Mutating a minibinder against the von Hippel-Lindau tumor suppressor

The target is the von Hippel-Lindau disease tumor suppressor from Heteroconchia, or possibly one domain of it: MVLSHRMGTALMERSNNGRQPLRSRPSAQNTRSFVRFCNKTNRQVDIVWLNYQGENVRYSTLGPLQFVNVNTFAGHPWIFCDSQTGERLVVELKEIYEPVAYDPQEGWPPQRRVVNITIPVFSLQSCCLQLVRRLVPKNRVQHLEITDIMKEELYKMYGSVTLSQRNR

The starting design is a 76-residue minibinder: SNLLNLSEKQIVKAFKSPNAAQVVEKLFEQFKSASPETRKKFLKKFGKAVKELEKQGDKELAMVAHLAYAAMKLIQ

The two are predicted to dock like this:
């Protein structure tokens, strides 16, 4: 699945070429961030903090439509994983959430920033491609009013047979 | 429930929802079973929903919605 390549890439961001590893940095004054992580999926989701050594620490697990309020810091990255499959999920179409520091000019108490956890769009794309393959014969794909890039993706579905791998 | 009666706004919301894949699958099944008149009415709303998704700036989601729309339009 394409997601496994992205998950591996995100975890392998590097240190030796001047880029920083994905890890939490010690907090500085005025870096506090007040967040509500909302599980907008039908999955069990692990809310994972990347600690000061870059190690995954499961902070909480959310069932469908549940949320957790978290007090964190700018410079403390978070990731979100399907508890059962390990699949990385996204917030604002990104796999890594980087908290935004509270702005003192907004007053006290701070409003919590809502962060919605969703499935990656290309997972929905894969589902739609399979549905379209079942409806549209290969010889009619050229008549679809879609981009050539999307036609190429769709053509791959006819030459590759994959049995359902998940209980839905 | 009859998903072909969804409004333009409800279609947009459905594609953004956590169960979008399941909703889209049911939409395809109900569309296949629907009368030509029902299909035509739904496609008009669906086309508007795709344009709204494009306006909201979510290019990847809009492209996926457009794929579904184009397939339904071809088979109607």
């Amino acid at each position: 699945m394409v997601l496994s390549h992205r998950m591996g890439t995100a975890l392998m961001e590097r240190s030796n070429n001047g880029r920083q590893p994905l890890r939490s940095r010690p907090s500085a004054q005025n870096t506090r961030s007040f967040v509500r992580f909302c599980n907008k999926t039908n999955r069990q989701v692990d809310i994972v903090w990347l600690n000061y050594q870059g190690e995954n620490v499961r902070y909480s697990t959310l069932g469908p439509l549940q949320f957790v309020n978290v007090n964190t810091f700018a410079g403390h990255p978070w990731i979100f994983c399907d508890s059962q499959t390990g699949e990385r999920l996204v917030v604002e179409l990104k796999e890594i959430y980087e908290p935004v520091a509270y702005d003192p000019q907004e007053g006290w108490p701070p409003q919590r920033r809502v962060v919605n956890i969703t499935i990656p769009v290309f997972s929905l794309q894969s589902c739609c491609l399979q549905l379209v393959r079942r409806l549209v014969p290969k010889n009619r794909v050229q008549h679809l009013e879609i981009t050539d890039i999307m036609k190429e993706e769709l053509y791959k579905m006819y030459g590759s047979v994959t049995l359902s791998q998940r209980n839905r | 429930s009859n998903l072909l009666n969804l409004s333009e706004k409800q279609i947009v919301k459905a594609f953004k929802s956590p169960n979008a894949a399941q909703v889209v699958e049911k939409l395809f099944e109900q569309f296949k079973s629907a009368s030509p008149e029902t299909r035509k009415k739904f496609l008009k709303k669906f086309g508007k929903a795709v344009k709204e998704l494009e306006k909201q700036g979510d290019k990847e989601l809009a492209m996926v919605a457009h794929l579904a729309y184009a397939a339904m339009k071809l088979i109607q």

The site centers on a largely hydrophobic, helical stretch of the target, including L124, C128, L131, V132 and L135. Beside it lie V136, R140, a loop carrying L144, E145 and I146, and then M150. The binder meets this surface mainly with helices 2 and 4. Target residues named below are numbered above 100, apart from T41 and N42.

All structures and binding effects here are model predictions, not experimental findings. Each round mutates the best design so far, called the parent, and is compared with it.

Round 1. H66L+A70Y changes two residues on helix 4. H66 hydrogen-bonds to the backbone of the target's E145, and A70 grazes L144, E145 and I146. Binding-wise, the variant is predicted to be severely impaired, so the parent stays. No reliable bound arrangement emerges. Leucine's side chain cannot form a hydrogen bond and tyrosine may crowd the loop, but this round cannot separate the two effects.

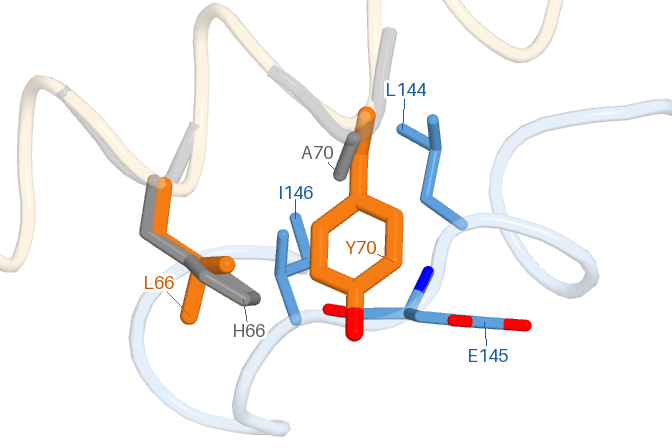
H66L+A70Y laid onto the parent's pose near L144, E145 and I146, with old side chains in gray, new ones in orange and target residues in blue. Throughout, dashed lines are the polar contacts of just the one model drawn; a bond that most other predictions lack is treated as absent in the text.

Round 2. Q22T+V64Y alters Q22, which brushes the target's N42, and V64, which rests against L124, Q125 and C128. Computed against the parent, the outcome is negative for binding, and both mutations are dropped. T22 has no lasting contact. Y64 hydrogen-bonds to Q125 but gives up L124 and C128, so a polar contact may be poor compensation for valine's compact hydrophobic fit.

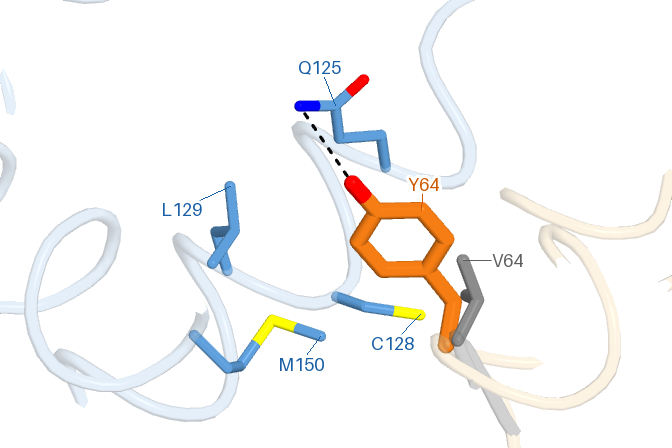
V64Y with the target's Q125, C128, L129 and M150, the parent laid onto the new pose.

Round 3. A70E puts an acid in place of the alanine that skims the target's L144, E145 and I146. There is reason to expect that it makes binding much weaker, and the parent is retained. The complex cannot be placed with confidence. Glutamate probably brings too much bulk to this spot, along with a negative charge close to E145.

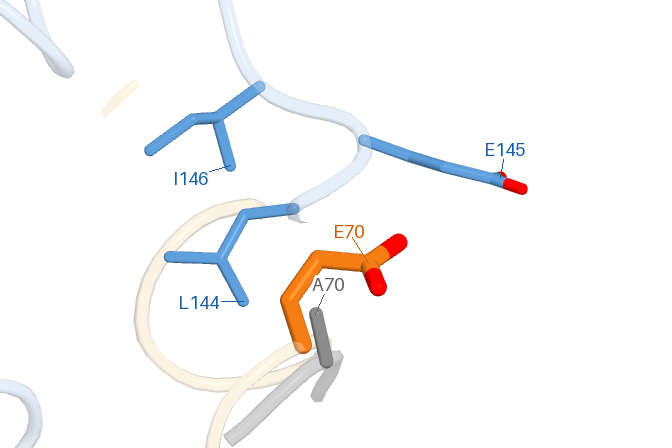
A70E beside the target's L144, E145 and I146.

Round 4. A21G+F28W moves to helix 2, where A21 touches the target's C127 and F28 lies against L131, V132 and L135. Predicted binding is impaired, so neither is kept. G21 leaves C127 and only grazes L124, while W28 has the same partners as the phenylalanine. Glycine may loosen the helix, and the larger ring finds nothing new, though either could be responsible.

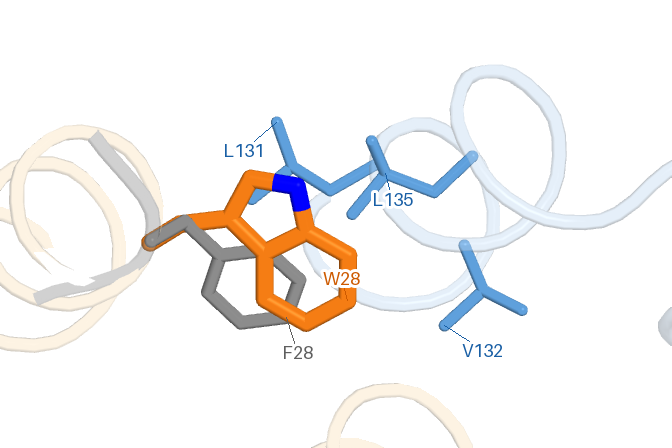
F28W with the target's L131, V132 and L135, the parent laid onto the new pose.

Round 5. E60N+L61M+A70P replaces three lightly engaged residues: E60 near the target's V121, L61 near V121 and L124, and A70 by the E145 loop. The computed outcome is negative for binding, and the parent stands. N60 now presses against V121, M61 against L124 and P70 against E145 and I146, while L67 gains Q125. However, A20 loses L124, M63 loses M150 and V64 loses Q125. Proline may distort helix 4 enough to outweigh the gains.

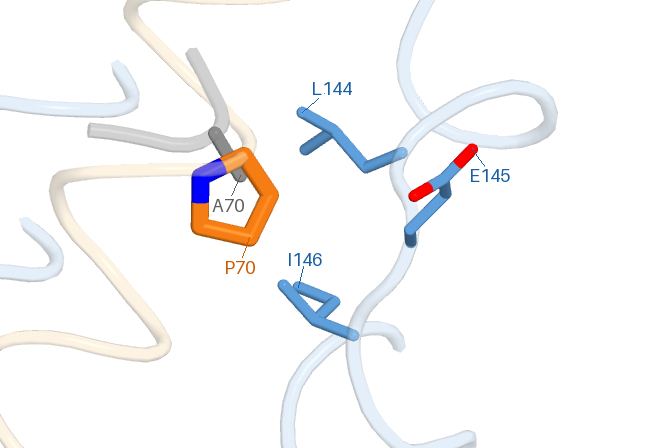
A70P next to the target's L144, E145 and I146.

Round 6. H66N swaps out the histidine that hydrogen-bonds to the target's E145 backbone. There is reason to expect stronger binding, and this variant becomes the parent. N66 keeps that bond, and elsewhere Q22 gains one to the backbone of the target's T41. The smaller amide may reach the loop more comfortably than the histidine ring.

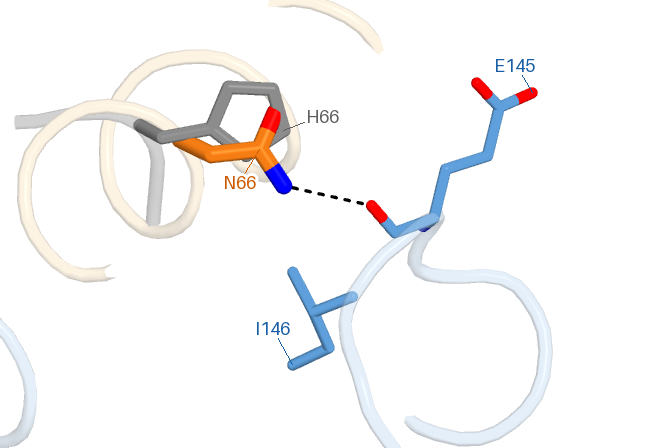
H66N with the target's E145 and I146.

Round 7. In P18D+Q22E+L61I, the outgoing P18 touches the target's T118, Q22 engages T41 and N42, and L61 grazes V121 and L124. Binding-wise, the variant is modelled as essentially unchanged, and it is not adopted. None of the new residues holds a consistent contact, although A21 picks up C127. These peripheral contacts seem to contribute little.

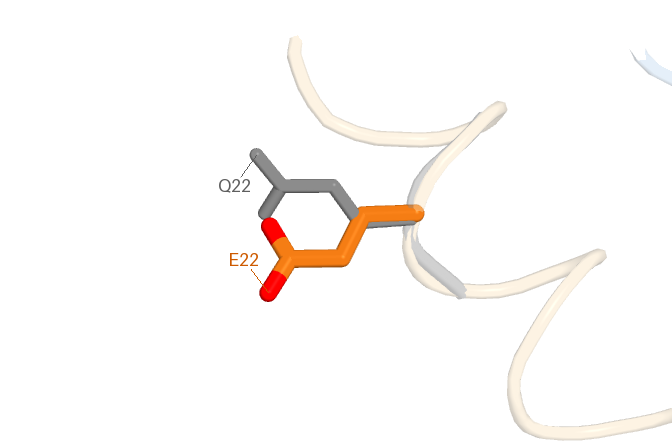
Q22E with the parent laid onto the new pose and no target residue close enough to draw.

Round 8. A70Y now comes alone, replacing the alanine that brushes the target's L144, E145 and I146. Computed against the parent, it is strongly negative for binding and is discarded. Y70 meets I146 and F15 reaches L124, but Q22 loses its T41 bond, E25 loses L131 and F28 loses V132. The ring probably acts as a wedge that disturbs helix 2's fit. As with glutamate, there seems to be little room here.

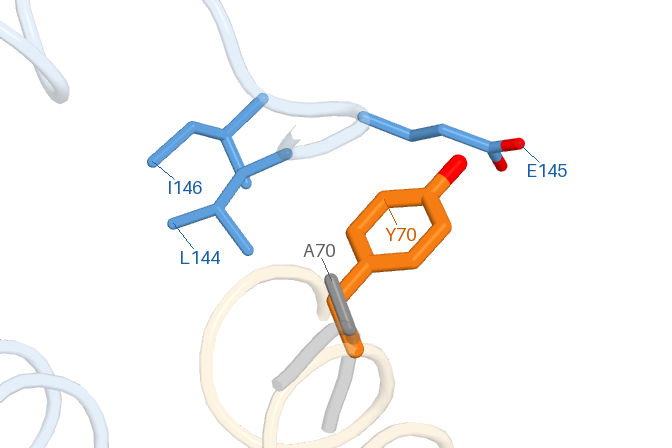
A70Y against the target's L144, E145 and I146.

Round 9. V24I+K32L+M63Q changes V24, which contacts the target's C128, K32, which lies along L135, and M63, which meets M150. There is reason to expect that the trio strengthens binding, and all three are carried forward. I24 turns to L124, L32 stays with L135, and Q63 only skims M150. Q22's bond to T41 and F28's contact with V132 disappear. Leucine is a plausible better match for L135 than charged lysine, but no single mutation can be credited.

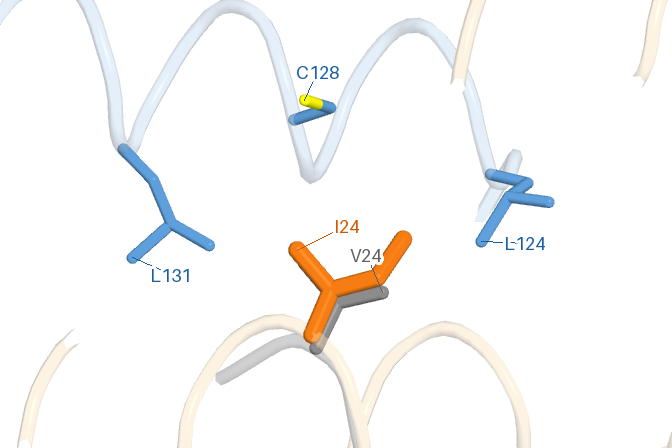
V24I with the target's L124, C128 and L131.

Round 10. E25N shortens and neutralizes a glutamate that lies against the target's L131. Predicted binding is badly impaired, so E25 stays. N25 touches C127 instead, and F15 gains L124. Glutamate's reach may matter, as may its greater tendency to form helix, but the contacts alone do not explain so large a drop.

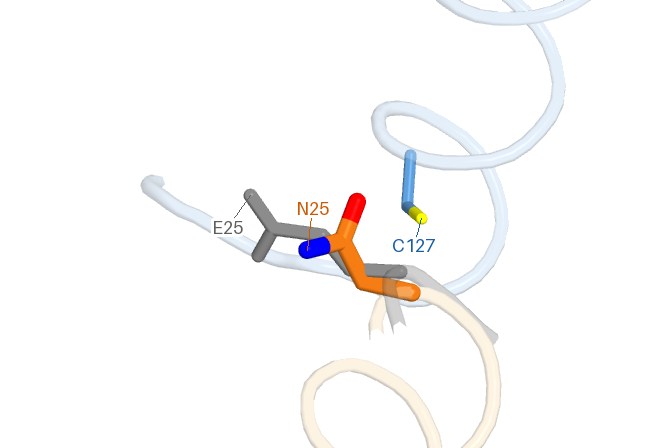
E25N near the target's C127, the parent laid onto the new pose.

Round 11. A71W puts the largest side chain where alanine touches the target's V132. The computed outcome is about flat for binding, and the parent remains. W71 contacts V132 and L135, F28 gains C128 and V132, and L74 gains H143. There appears to be room for the ring, yet the extra contacts bring no clear benefit.

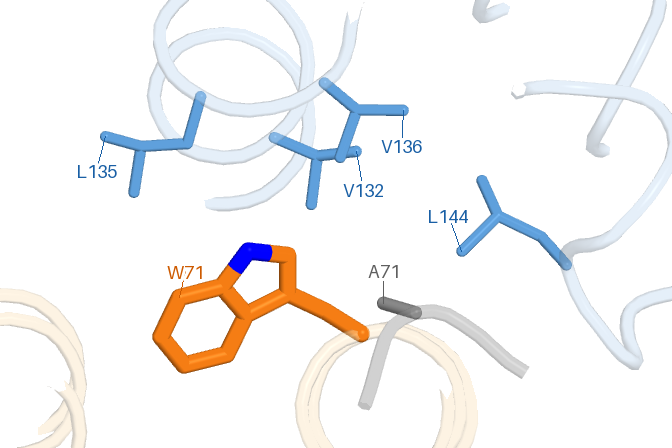
A71W among the target's V132, L135, V136 and L144.

Round 12. L74Q replaces a leucine that nestles among the target's V136, R140 and L144 and whose backbone hydrogen-bonds to R140. There is reason to expect far weaker binding, and the mutation is dropped. Q74 keeps V136 and L144 but loses R140, and the binder shifts. F15 and A21 meet L124, Q63 meets T147, and E25 leaves L131. A polar amide probably cannot anchor this mostly greasy pocket as leucine does.

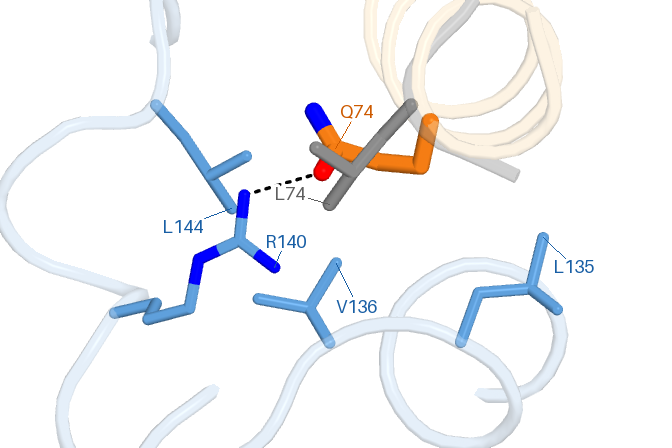
L74Q with the target's L135, V136, R140 and L144, the parent laid onto the new pose.

Round 13. A68R introduces a long, positive side chain where alanine just reaches the target's C128. Binding-wise, the variant is predicted to be greatly impaired, leaving the parent in place. The model finds no dependable way to seat the binder. Arginine likely forces both bulk and charge into the hydrophobic middle of the interface.

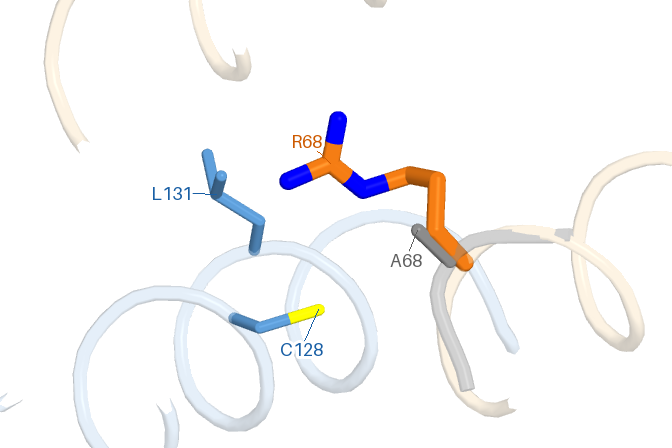
A68R laid onto the parent's pose, near the target's C128 and L131.

Round 14. I24V+L74Y trims I24, which touches the target's L124, and replaces L74 in its pocket of V136, R140 and L144. Computed against the parent, the pair is negative for binding and is set aside. V24 still touches L124. Y74 contacts L135, V136, P137 and R140 but loses L144 and the backbone bond. The binder shifts again: E25 trades L131 for C127, Q63 gains T147 and L67 loses V132. Tyrosine may fit the pocket poorly, though I24V could share the cost.

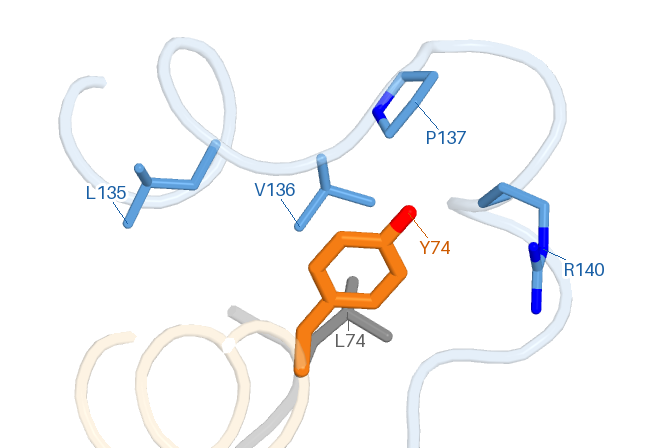
L74Y with the target's L135, V136, P137 and R140, the parent laid onto the new pose.

Round 15. A68V+I75L changes A68, in faint contact with the target's C128, and I75, which leans on L135. There is reason to expect stronger binding, and the pair joins the parent. V68 sits firmly against C128, and L75 spans L135 and V136. I24 also gains C128, while E25 exchanges L131 for a salt bridge with R134. Modest nonpolar changes probably fill space without the strain of arginine at 68, though their separate shares are unknown.

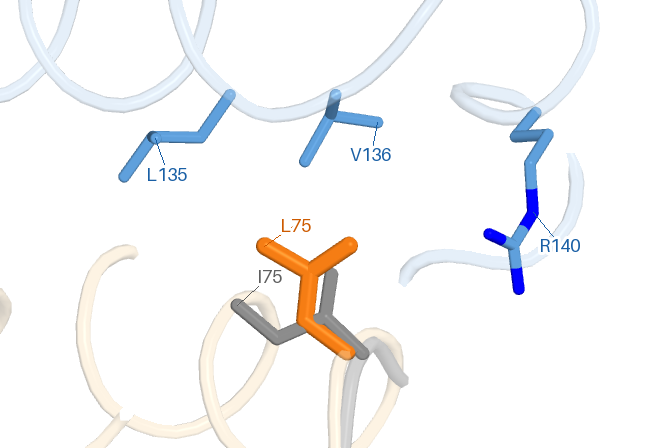
I75L with the target's L135, V136 and R140, the parent laid onto the new pose.

Round 16. A20E+A71F replaces two alanines, A20 against the target's L124 and A71 against V132. Predicted binding is sharply impaired, so both alanines stay. No trustworthy complex results. A charge beside L124 is one suspect, especially as position 71 tolerated tryptophan. But that parent lacked V68 and L75, so crowding by phenylalanine is also possible.

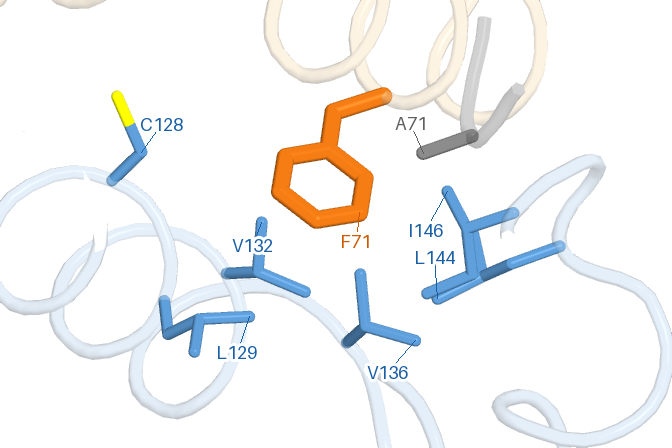
A71F surrounded by the target's C128, L129, V132, V136, L144 and I146.

Round 17. I24V+L32K+N66A alters I24 at the target's C128, L32 at L135, and N66, which bonds to the E145 backbone. The computed outcome is negative for binding, and the parent is kept. V24 retains C128, but K32 only brushes L135, and A66 loses the hydrogen bond and merely grazes I146. Both losses plausibly matter, although neither is tested alone.

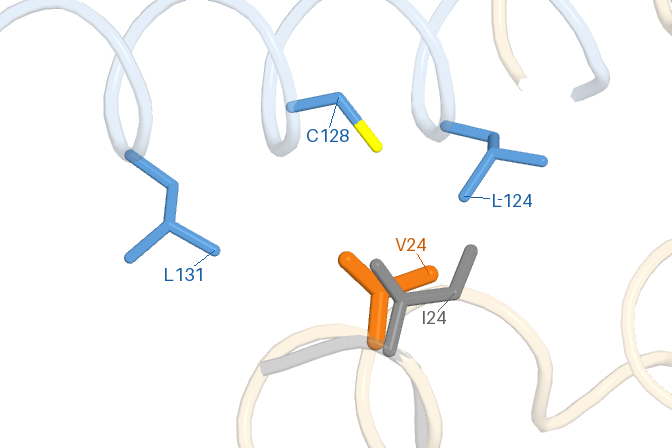
I24V with the target's L124, C128 and L131.

The best design overall comes from round 15 and carries V24I+K32L+M63Q+H66N+A68V+I75L. It is predicted to bind far better than the start, with a confidently modelled interface.

Its sequence is: SNLLNLSEKQIVKAFKSPNAAQVIEKLFEQFLSASPETRKKFLKKFGKAVKELEKQGDKELAQVANLVYAAMKLLQ

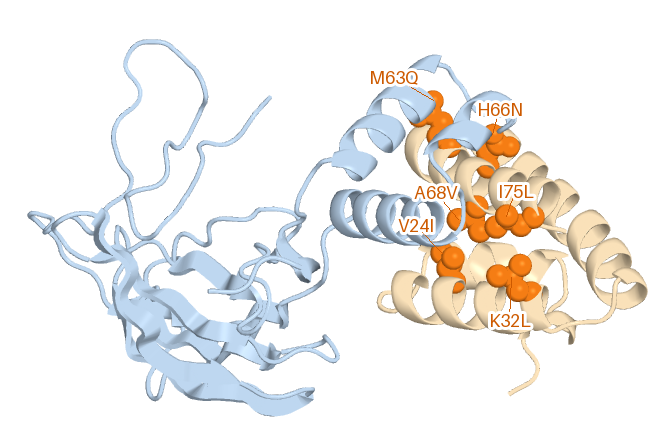
The final complex, with the target in pale blue, the binder in pale orange and side chains that differ from the start as orange spheres.

For this target, the predictions favor a closely fitted hydrophobic core. On helix 4, the binder's V64 and V68 cover the target around C128, L67 spans C128, L129, V132, I146 and M150, and L75 meets L135 and V136. Leucine suits position 74, in the pocket of V136, R140 and L144. Helix 2 completes the surface with small A20 and A21 and nonpolar I24, F28 and L32. Several of these choices were tested only in groups, and L67 was never varied.

At the edges, the predictions favor a few well-placed polar residues: asparagine at 66 for the target's E145 backbone and glutamate at 25, which ends up paired with R134. The untested K73 forms a salt bridge with E145. They argue against bulk or negative charge at 70, arginine at 68, glutamine at 74 and asparagine at 25. Larger aromatic rings bring no predicted gain in any variant tried, even when they add contacts.